Biochemist: The target is an archaeal N-alpha-acetyltransferase 60, or possibly one domain of it, and the design is an 85-residue minibinder.

Target sequence: MKKVIRCVSNKDMELLVKMYLIDVENHLQRAEQFANDLIFRFKTIICINEEKILGTITWDTRGGLDDGVVELLGLGVNSSYRRQGIAKLLTFSLIDKAKKYFSNAGYKLRVIYLFMERGNNIARSFYKNIGFREVSELPAFYPHDDAAIWIKYF

Starting binder: MKKSFFFFNFFGLFGLGFDVQDKADEVLEKFGDDEDVEEVTQKIFKEVVKFIKEEYGRKVDDKLTQEIIFDKIRSFVRFRRKQKQ

Here is the predicted structure of the unmutated complex.
């Protein structure tokens, strides 16, 4: 199976909408908003096999270039393709892209941080294994759970 | 609901879920693009917090949690307006 890791482009709109409709929820308006945000609002890297999106990671910068701060906004993998290292490949691709983003401007990536549901033990184990650590919790951040804030320093 | 996609971090309006984002969009549609971003953000914030309480029974009363949610809503408002230009 030939997996490709690449940045999303506006040509991926239809594929992202299709992925959301089939793999997340059959809701066209949300699918279009999801795809629109991933392509135009934030920075997104996808893992793709021919015309099937297997995973996405979405990020954005925070503050100025001299702050070197990135928020990891979302990471997801198709459930049938879990345990193939896709989440790890996407996260390392994000780290590489973010390092280049800041270094091209003469600065350094310092921090990647994220929010996750406190009860998401699979995500907790994943991020711990790649060098993130929990630094705080936010009460009632999600409708059904608190948030844990995790950070990786560089 | 069938979930074929596993999220380590859920994408959406600050990760709260798409029903919260739907509510934010619904409120945003009631304002003109020339209205003050901070005032629009405050109105959306109040309606989102009310929605979470009514639909999920959870009070969003922690000050830092409120500040982060407010910042994410402001970013959402700015982006949606920029796309209309």
């Amino acid at each position: 199976m030939k997996k490709v890791i690449r940045c999303v482009s506006n040509k991926d709109m239809e594929l992202l909408v299709k992925m959301y409709l089939i793999d997340v929820e059959n809701h066209l308006q949300r699918a279009e908003q999801f795809a629109n945000d991933l392509i135009f609002r934030f920075k997104t890297i996808i893992c793709i096999n021919e015309e099937k999106i297997l995973g996405t990671i979405t990020w954005d910068t925070r503050g100025g270039l001299d702050d070197g701060v990135v928020e990891l906004l979302g990471l997801g993998v198709n459930s049938s393709y879990r345990r193939q290292g896709i989440a790890k490949l996407l996260t390392f691709s994000l780290i590489d892209k973010a390092k280049k983003y800041f270094s091209n401007a003469g600065y350094k990536l310092r921090v990647i941080y994220l929010f996750m549901e406190r009860g998401n033990n699979i995500a907790r184990s994943f991020y711990k294994n790649i060098g993130f650590r929990e630094v705080s919790e936010l009460p009632a951040f999600y409708p059904h759970d608190d948030a844990a804030i995790w950070i990786k320093y560089f | 609901m069938k979930k074929s996609f596993f999220f380590f971090n859920f994408f959406g309006l600050f990760g709260l879920g798409f029903d919260v984002q739907d509510k934010a969009d619904e409120v945003l549609e009631k304002f003109g693009d020339d209205e003050d971003v901070e005032e629009v953000t405050q109105k959306i914030f109040k309606e989102v917090v009310k929605f979470i309480k009514e639909e999920y029974g959870r009070k969003v009363d922690d000050k830092l949690t409120q500040e982060i949610i407010f910042d994410k809503i402001r970013s959402f408002v700015r982006f949606r307006r920029k796309q209309k230009q």

What does the site look like?

Structural biologist: Binder residues 4 to 9 run along the target strand around L75 and V77, pairing backbone to backbone. The binder's helices meet the target helix bearing R30 and D37, and the target loop from P139 to D146. All structures and binding effects here are computed, so experiments might show something different.

Biochemist: Each trial starts from the best design so far, the parent. Are F5W and D19E tolerated without loss of affinity?

Structural biologist: Yes, predicted affinity is about the same, and the parent stays. Tryptophan fills the same pocket by target M19, V24 and L54, also reaching I53. Either acid at binder position 19 only grazes target R30.

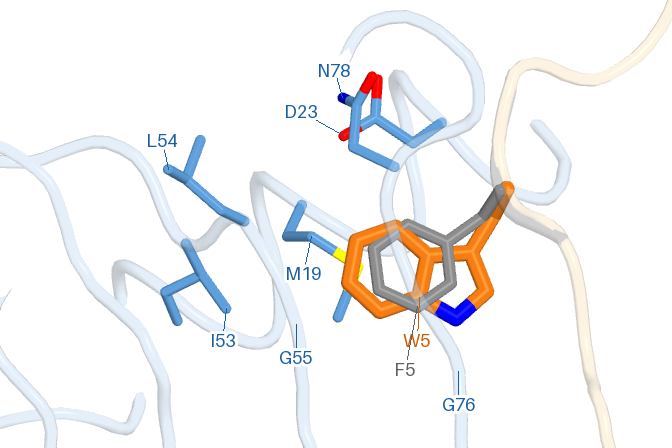
F5W near target M19, I53 and L54, with the old side chain gray, the new one orange and target residues blue. Only one of the repeated predictions is pictured each time, with dashes for its possible hydrogen bonds; a bond that most other predictions lack is treated as absent in the text.

Biochemist: Briefly, what is the expected effect of D62F with K72Y?

Structural biologist: They are expected to diminish binding. Binder position 62 still touches target P139, while Y72 replaces a salt bridge to target E71 with a hydrogen bond and packing. Losing that charge pair may be the cost, though neither change is isolated.

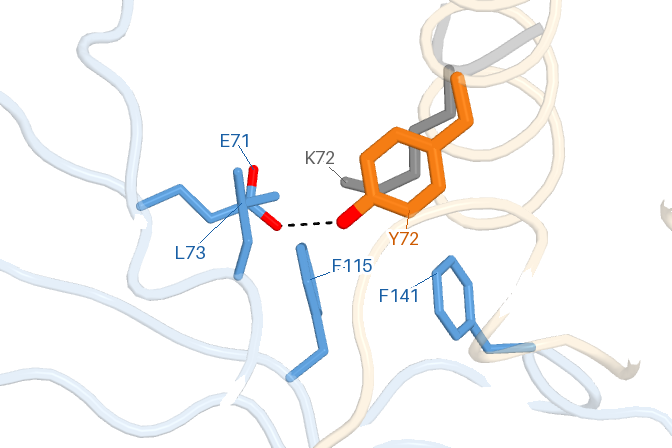
K72Y beside target E71, F115 and F141.

Biochemist: What happens to affinity with S4N, F6S and I52L?

Structural biologist: Predicted affinity holds steady, so none is kept. Binder S6 gives up packing against target R82 and I122 but hydrogen-bonds to S79, while binder N4 and L52 settle against target D23 and P143, respectively. The backbone pairing survives, which may explain the tolerance.

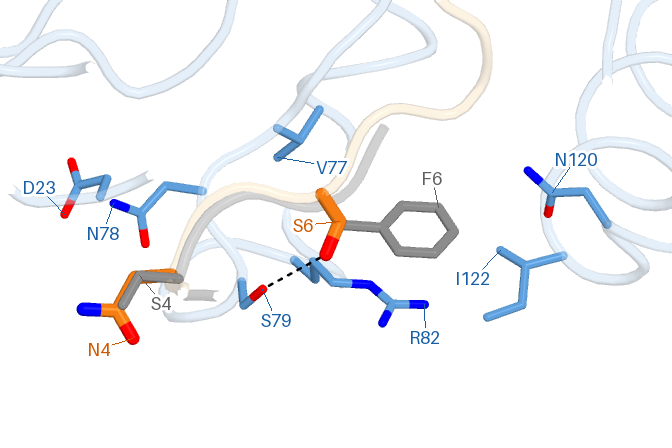
S4N and F6S among target D23, V77, S79 and I122.

Biochemist: Is S4N with Y56F likely to strengthen binding?

Structural biologist: No, it is predicted to be neutral, and the parent stands. Binder N4 keeps the backbone pairing with target D23 and S79. Binder F56 lies against target P143 and H144, suggesting the tyrosine hydroxyl is dispensable here.

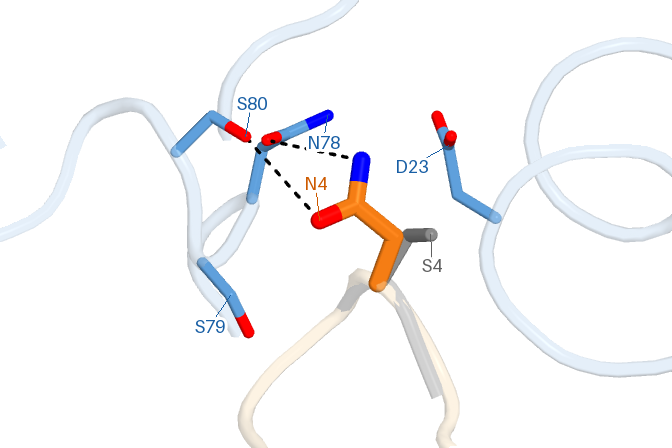
S4N with target D23, N78, S79 and S80.

Biochemist: Do F5K and D22T improve binding, or are they a liability?

Structural biologist: Neither, by prediction, and they are not retained. Lysine largely leaves the pocket, binder S4 loses its backbone bonds, and binder T22 hydrogen-bonds to target R30 in place of a salt bridge. Binder Q21 gains a bond to target D37, but the contacts hardly explain why those losses cost so little.

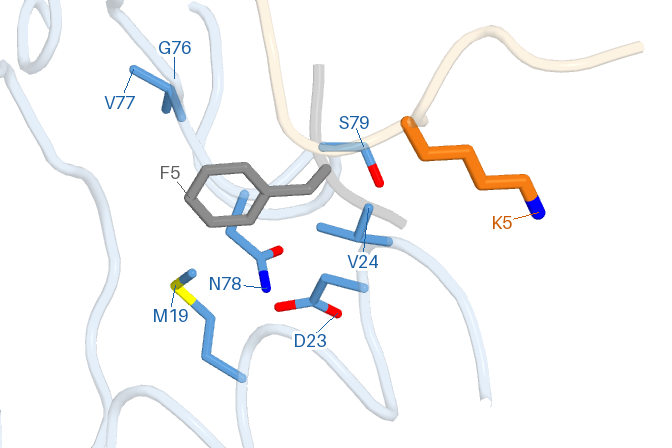
F5K near target M19, D23, V24 and V77.

Biochemist: What do F11I and F79L do to binding?

Structural biologist: They weaken predicted binding. Binder I11 keeps its hydrophobic neighbors and adds target T58, but binder L79 loses target F40, and binder N9 loses its bond to the target F115 backbone. Either loss could contribute.

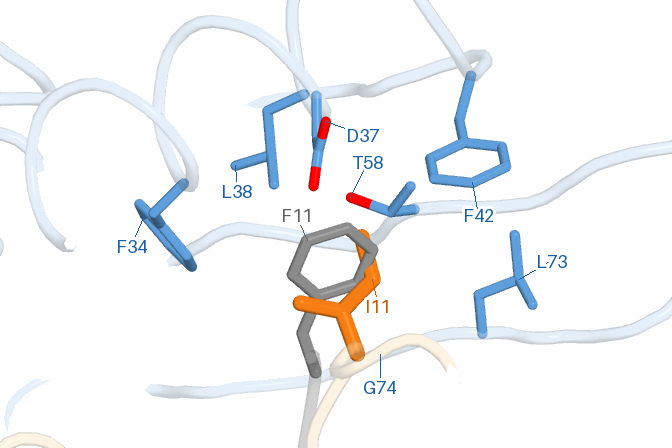
F11I among target F34, L38, F42 and T58.

Biochemist: Can the binder take S4N, F11P and Q21D without losing affinity?

Structural biologist: Yes, and predicted affinity even improves, making this the parent. Binder P11 trades target L38 and F42 for G74, and binder D21 has no lasting contact. Binder F7 now reaches target F34, and binder N9 bonds to the target L73 backbone. Proline may shape the loop favorably, but this trial cannot assign the credit.

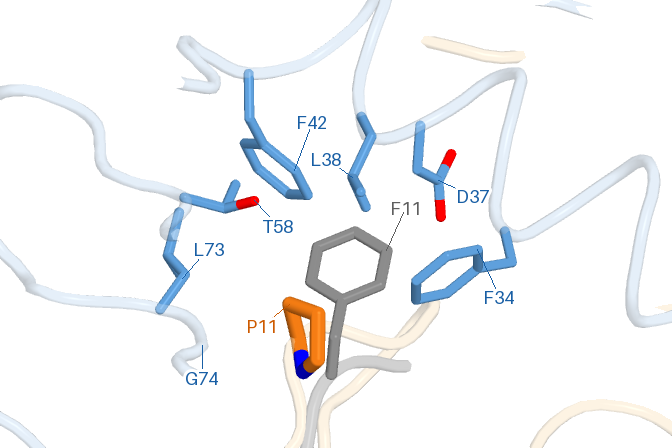
F11P beside target F34, L38, L73 and G74.

Biochemist: What effect should I expect from K3Q, F8I, L16Y and I68Q?

Structural biologist: Binding is expected to diminish greatly, and the binder cannot be placed reliably. In the parent, F8 nestles among target L75, F126 and Y127, and binder I68 meets target F115, L138 and F141. A branched residue at the former site and a polar one at the latter plausibly disrupt hydrophobic packing.

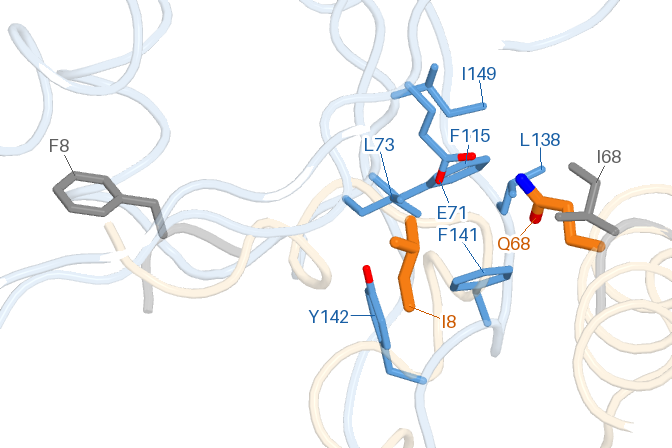
F8I and I68Q laid onto the parent's pose, with target F115, L138 and F141.

Biochemist: How does affinity respond to F8L, L16S, D19G and R58A?

Structural biologist: Predicted affinity falls sharply. Binder L8 no longer reaches target A87, binder S16 shifts from target F141 to Y142, and binder A58 loses the salt bridge to target D146. Glycine may also loosen the binder's first helix, so several causes are possible.

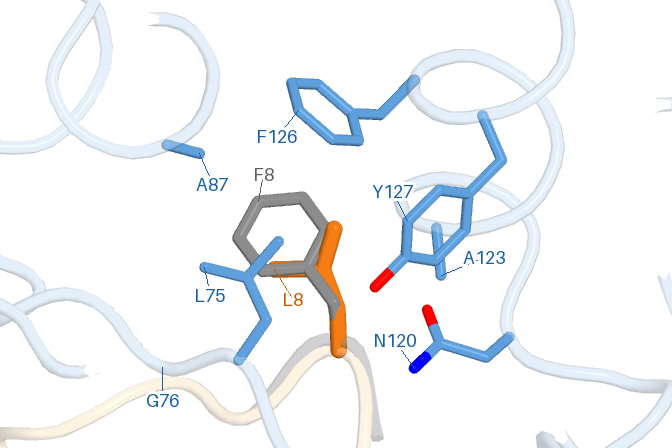
F8L among target L75, A87, F126 and Y127.

Biochemist: Are F5Y, Y56F, K59S and R80L likely to strengthen binding?

Structural biologist: No, they are predicted to weaken it. Binder Y5 gains hydrogen bonds to target T56 and G76 but loses L54. Binder F56 loses target H144, binder S59 remains peripheral, and binder L80 gives up the salt bridge to target D37. The new bonds apparently fail to offset the losses.

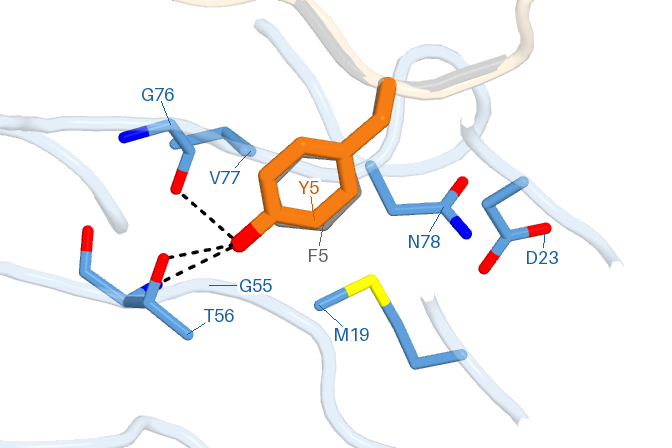
F5Y near target M19, T56 and G76.

Biochemist: Are L13F, D25S and Y56W an improvement or a liability?

Structural biologist: A large predicted liability. Binder position 13 loses its backbone bond to target R41, binder S25 loses the bond to target Q33, and binder W56 keeps target P143 but not H144. These scattered losses may add up, though they do not clearly explain so large a drop.

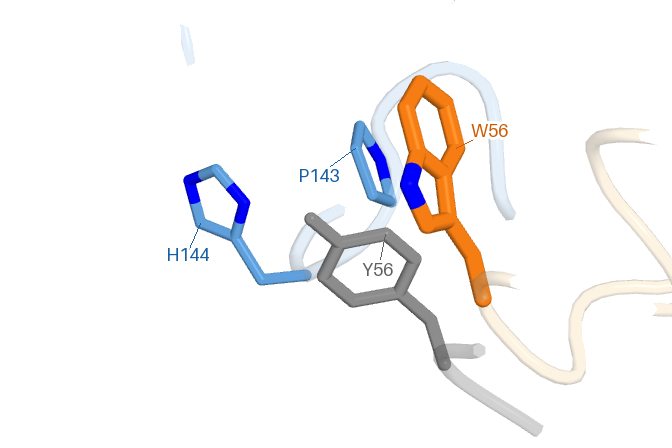
Y56W beside target P143 and H144.

Biochemist: What do L13E, F18Y, I68Y and Q83G do to binding?

Structural biologist: They weaken it in the prediction. Binder E13 gains a salt bridge to target R41, and binder Y68 adds target I149. However, binder Y18, F79 and G83 lose target Y20, F40 and N36, respectively, which may outweigh those gains.

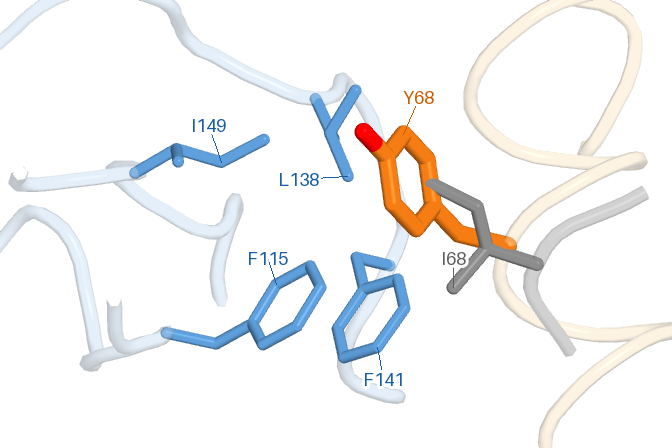
I68Y among target F115, L138, F141 and I149.

Biochemist: Are F8M, L64R and Q83L tolerated?

Structural biologist: No, predicted affinity drops. Methionine keeps much of the pocket but, like leucine, misses target A87, suggesting phenylalanine fills it better. Binder R64 adds a hydrogen bond to target S136 while binder L83 loses the one to target N36, so position 8 is not the only suspect.

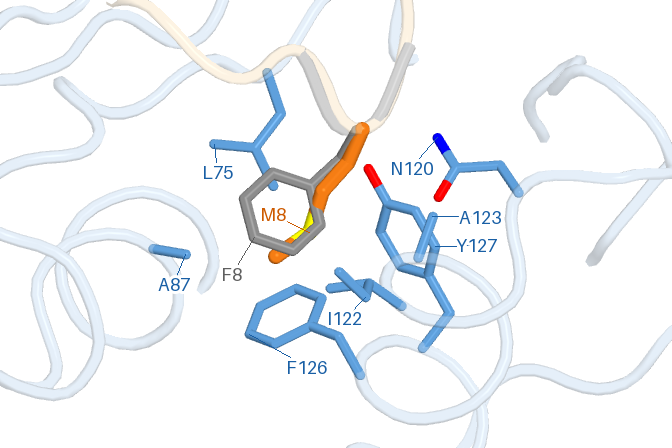
F8M with target L75, A87, F126 and Y127.

Biochemist: In short, what is expected of F5W with K59D?

Structural biologist: Essentially no effect on binding is expected, and the parent remains. Tryptophan adds target I53 and T56, while binder D59 only brushes target A140. Extra contact at binder position 5 again seems to bring little.

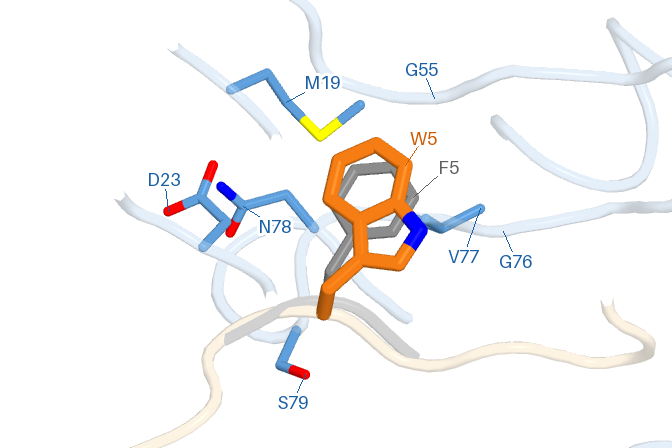
F5W near target M19, D23, V77 and S79.

Biochemist: What happens to affinity when K72Y and Q83Y are introduced?

Structural biologist: Computed affinity falls steeply, and no dependable binding arrangement emerges. The changes remove the lysine that pairs with target E71 and the glutamine that bonds to target N36. Together with the earlier K72Y trial, this suggests the lysine matters.

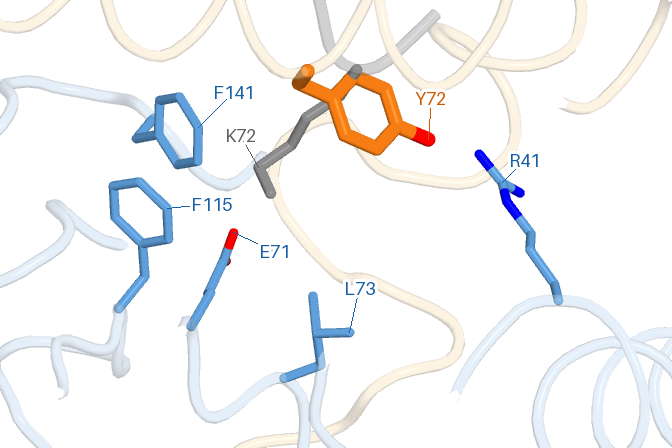
K72Y with target R41, E71, F115 and F141.

Biochemist: Is R58T with V60L likely to tighten binding?

Structural biologist: No, predicted binding is far weaker, with the binder's placement uncertain. In the parent, R58 pairs with target D146 and rests against A140 and D145, whereas binder V60 scarcely meets the target. Losing the arginine is therefore the likelier cause, consistent with the trial containing R58A.

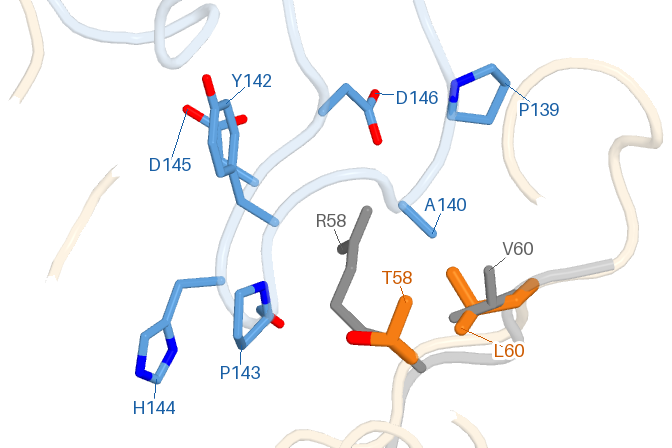
R58T and V60L laid onto the parent's pose, near target A140, D145 and D146.

Biochemist: Do F5W, L16M, D19E and D25N help or hurt?

Structural biologist: They improve predicted binding, and all pass into the new parent. Binder M16 and N25 keep target F141 and Q33, respectively. Binder W5 adds target I53 and a backbone bond to S79, and binder F8 gains target V77. F5W with D19E is neutral on the starting design, hinting at the other changes or the combination, but the contacts offer no clear cause.

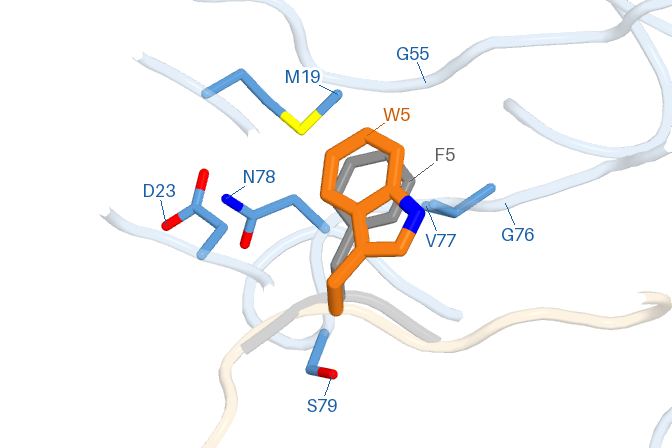
F5W beside target M19, G76, N78 and S79.

Biochemist: What do F10P and L13G do to binding?

Structural biologist: They strengthen predicted binding, and this becomes the parent. Where phenylalanine only skims the target, binder P10 rests against target E117 and Y142. The backbone of binder G13 bonds to target R41, although binder P11 loses target F34. Proline's rigidity and glycine's freedom may together help the loop fit.

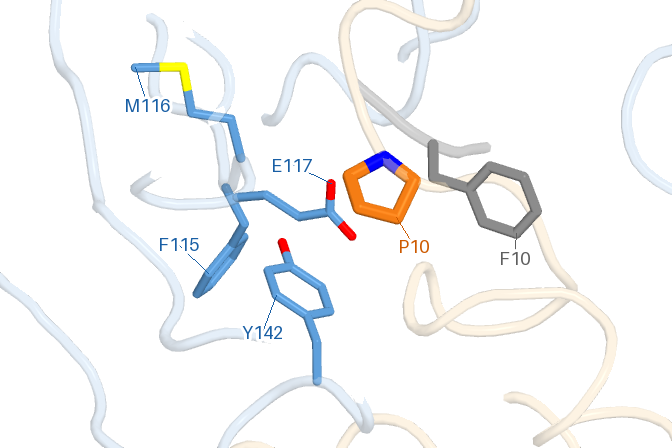
F10P near target F115, E117 and Y142.

Biochemist: Are F6E, F8L and P10Y tolerated without loss of affinity?

Structural biologist: No, much predicted affinity is lost. Binder E6 gains a salt bridge to target R82, but binder L8 loses target V77 and A87, and binder Y10 leaves target E117 and Y142 for F34. Poorer pocket filling and an altered loop could both contribute.

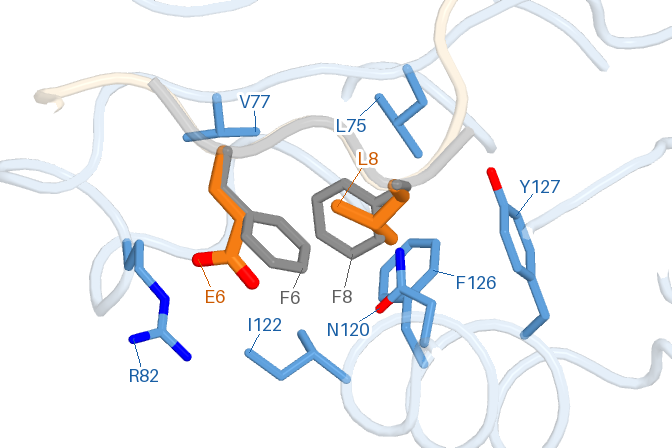
F8L and F6E among target V77, R82, F126 and Y127.

Biochemist: Which design is best overall?

Structural biologist: The one carrying S4N, F5W, F10P, F11P, L13G, L16M, D19E, Q21D and D25N. Its predicted binding is far better than the starting design's, and its interface is modelled with confidence.

Final binder: MKKNWFFFNPPGGFGMGFEVDDKANEVLEKFGDDEDVEEVTQKIFKEVVKFIKEEYGRKVDDKLTQEIIFDKIRSFVRFRRKQKQ

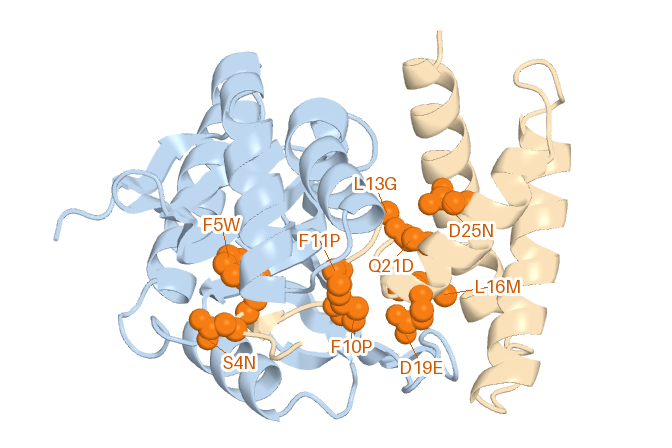
The final complex, with the target pale blue, the binder pale orange and side chains that differ from the start as orange spheres.

Biochemist: What does this target want from a binder?

Structural biologist: The predictions favor a strand paired with the target backbone at L75 and V77, with binder F8 filling the pocket by target A87, F126 and Y127. In the binder's following loop, they favor prolines at 10 and 11 with glycine at 13. They also favor hydrophobic side chains, such as binder M16 and I68, against target F141, and positive ones, binder R58, K72 and R80, opposite target D146, E71 and D37. At the edges, binder N25 and Q83 supply hydrogen bonds to target Q33 and N36.

Binder positions 4 to 6 seem more forgiving, despite their extensive contacts. Because the changes come in groups, each preference is an inference. The predictions argue most consistently against replacing binder F8 with a nonaromatic residue, swapping out binder I68 or Q83, or removing the charge of binder R58 or K72.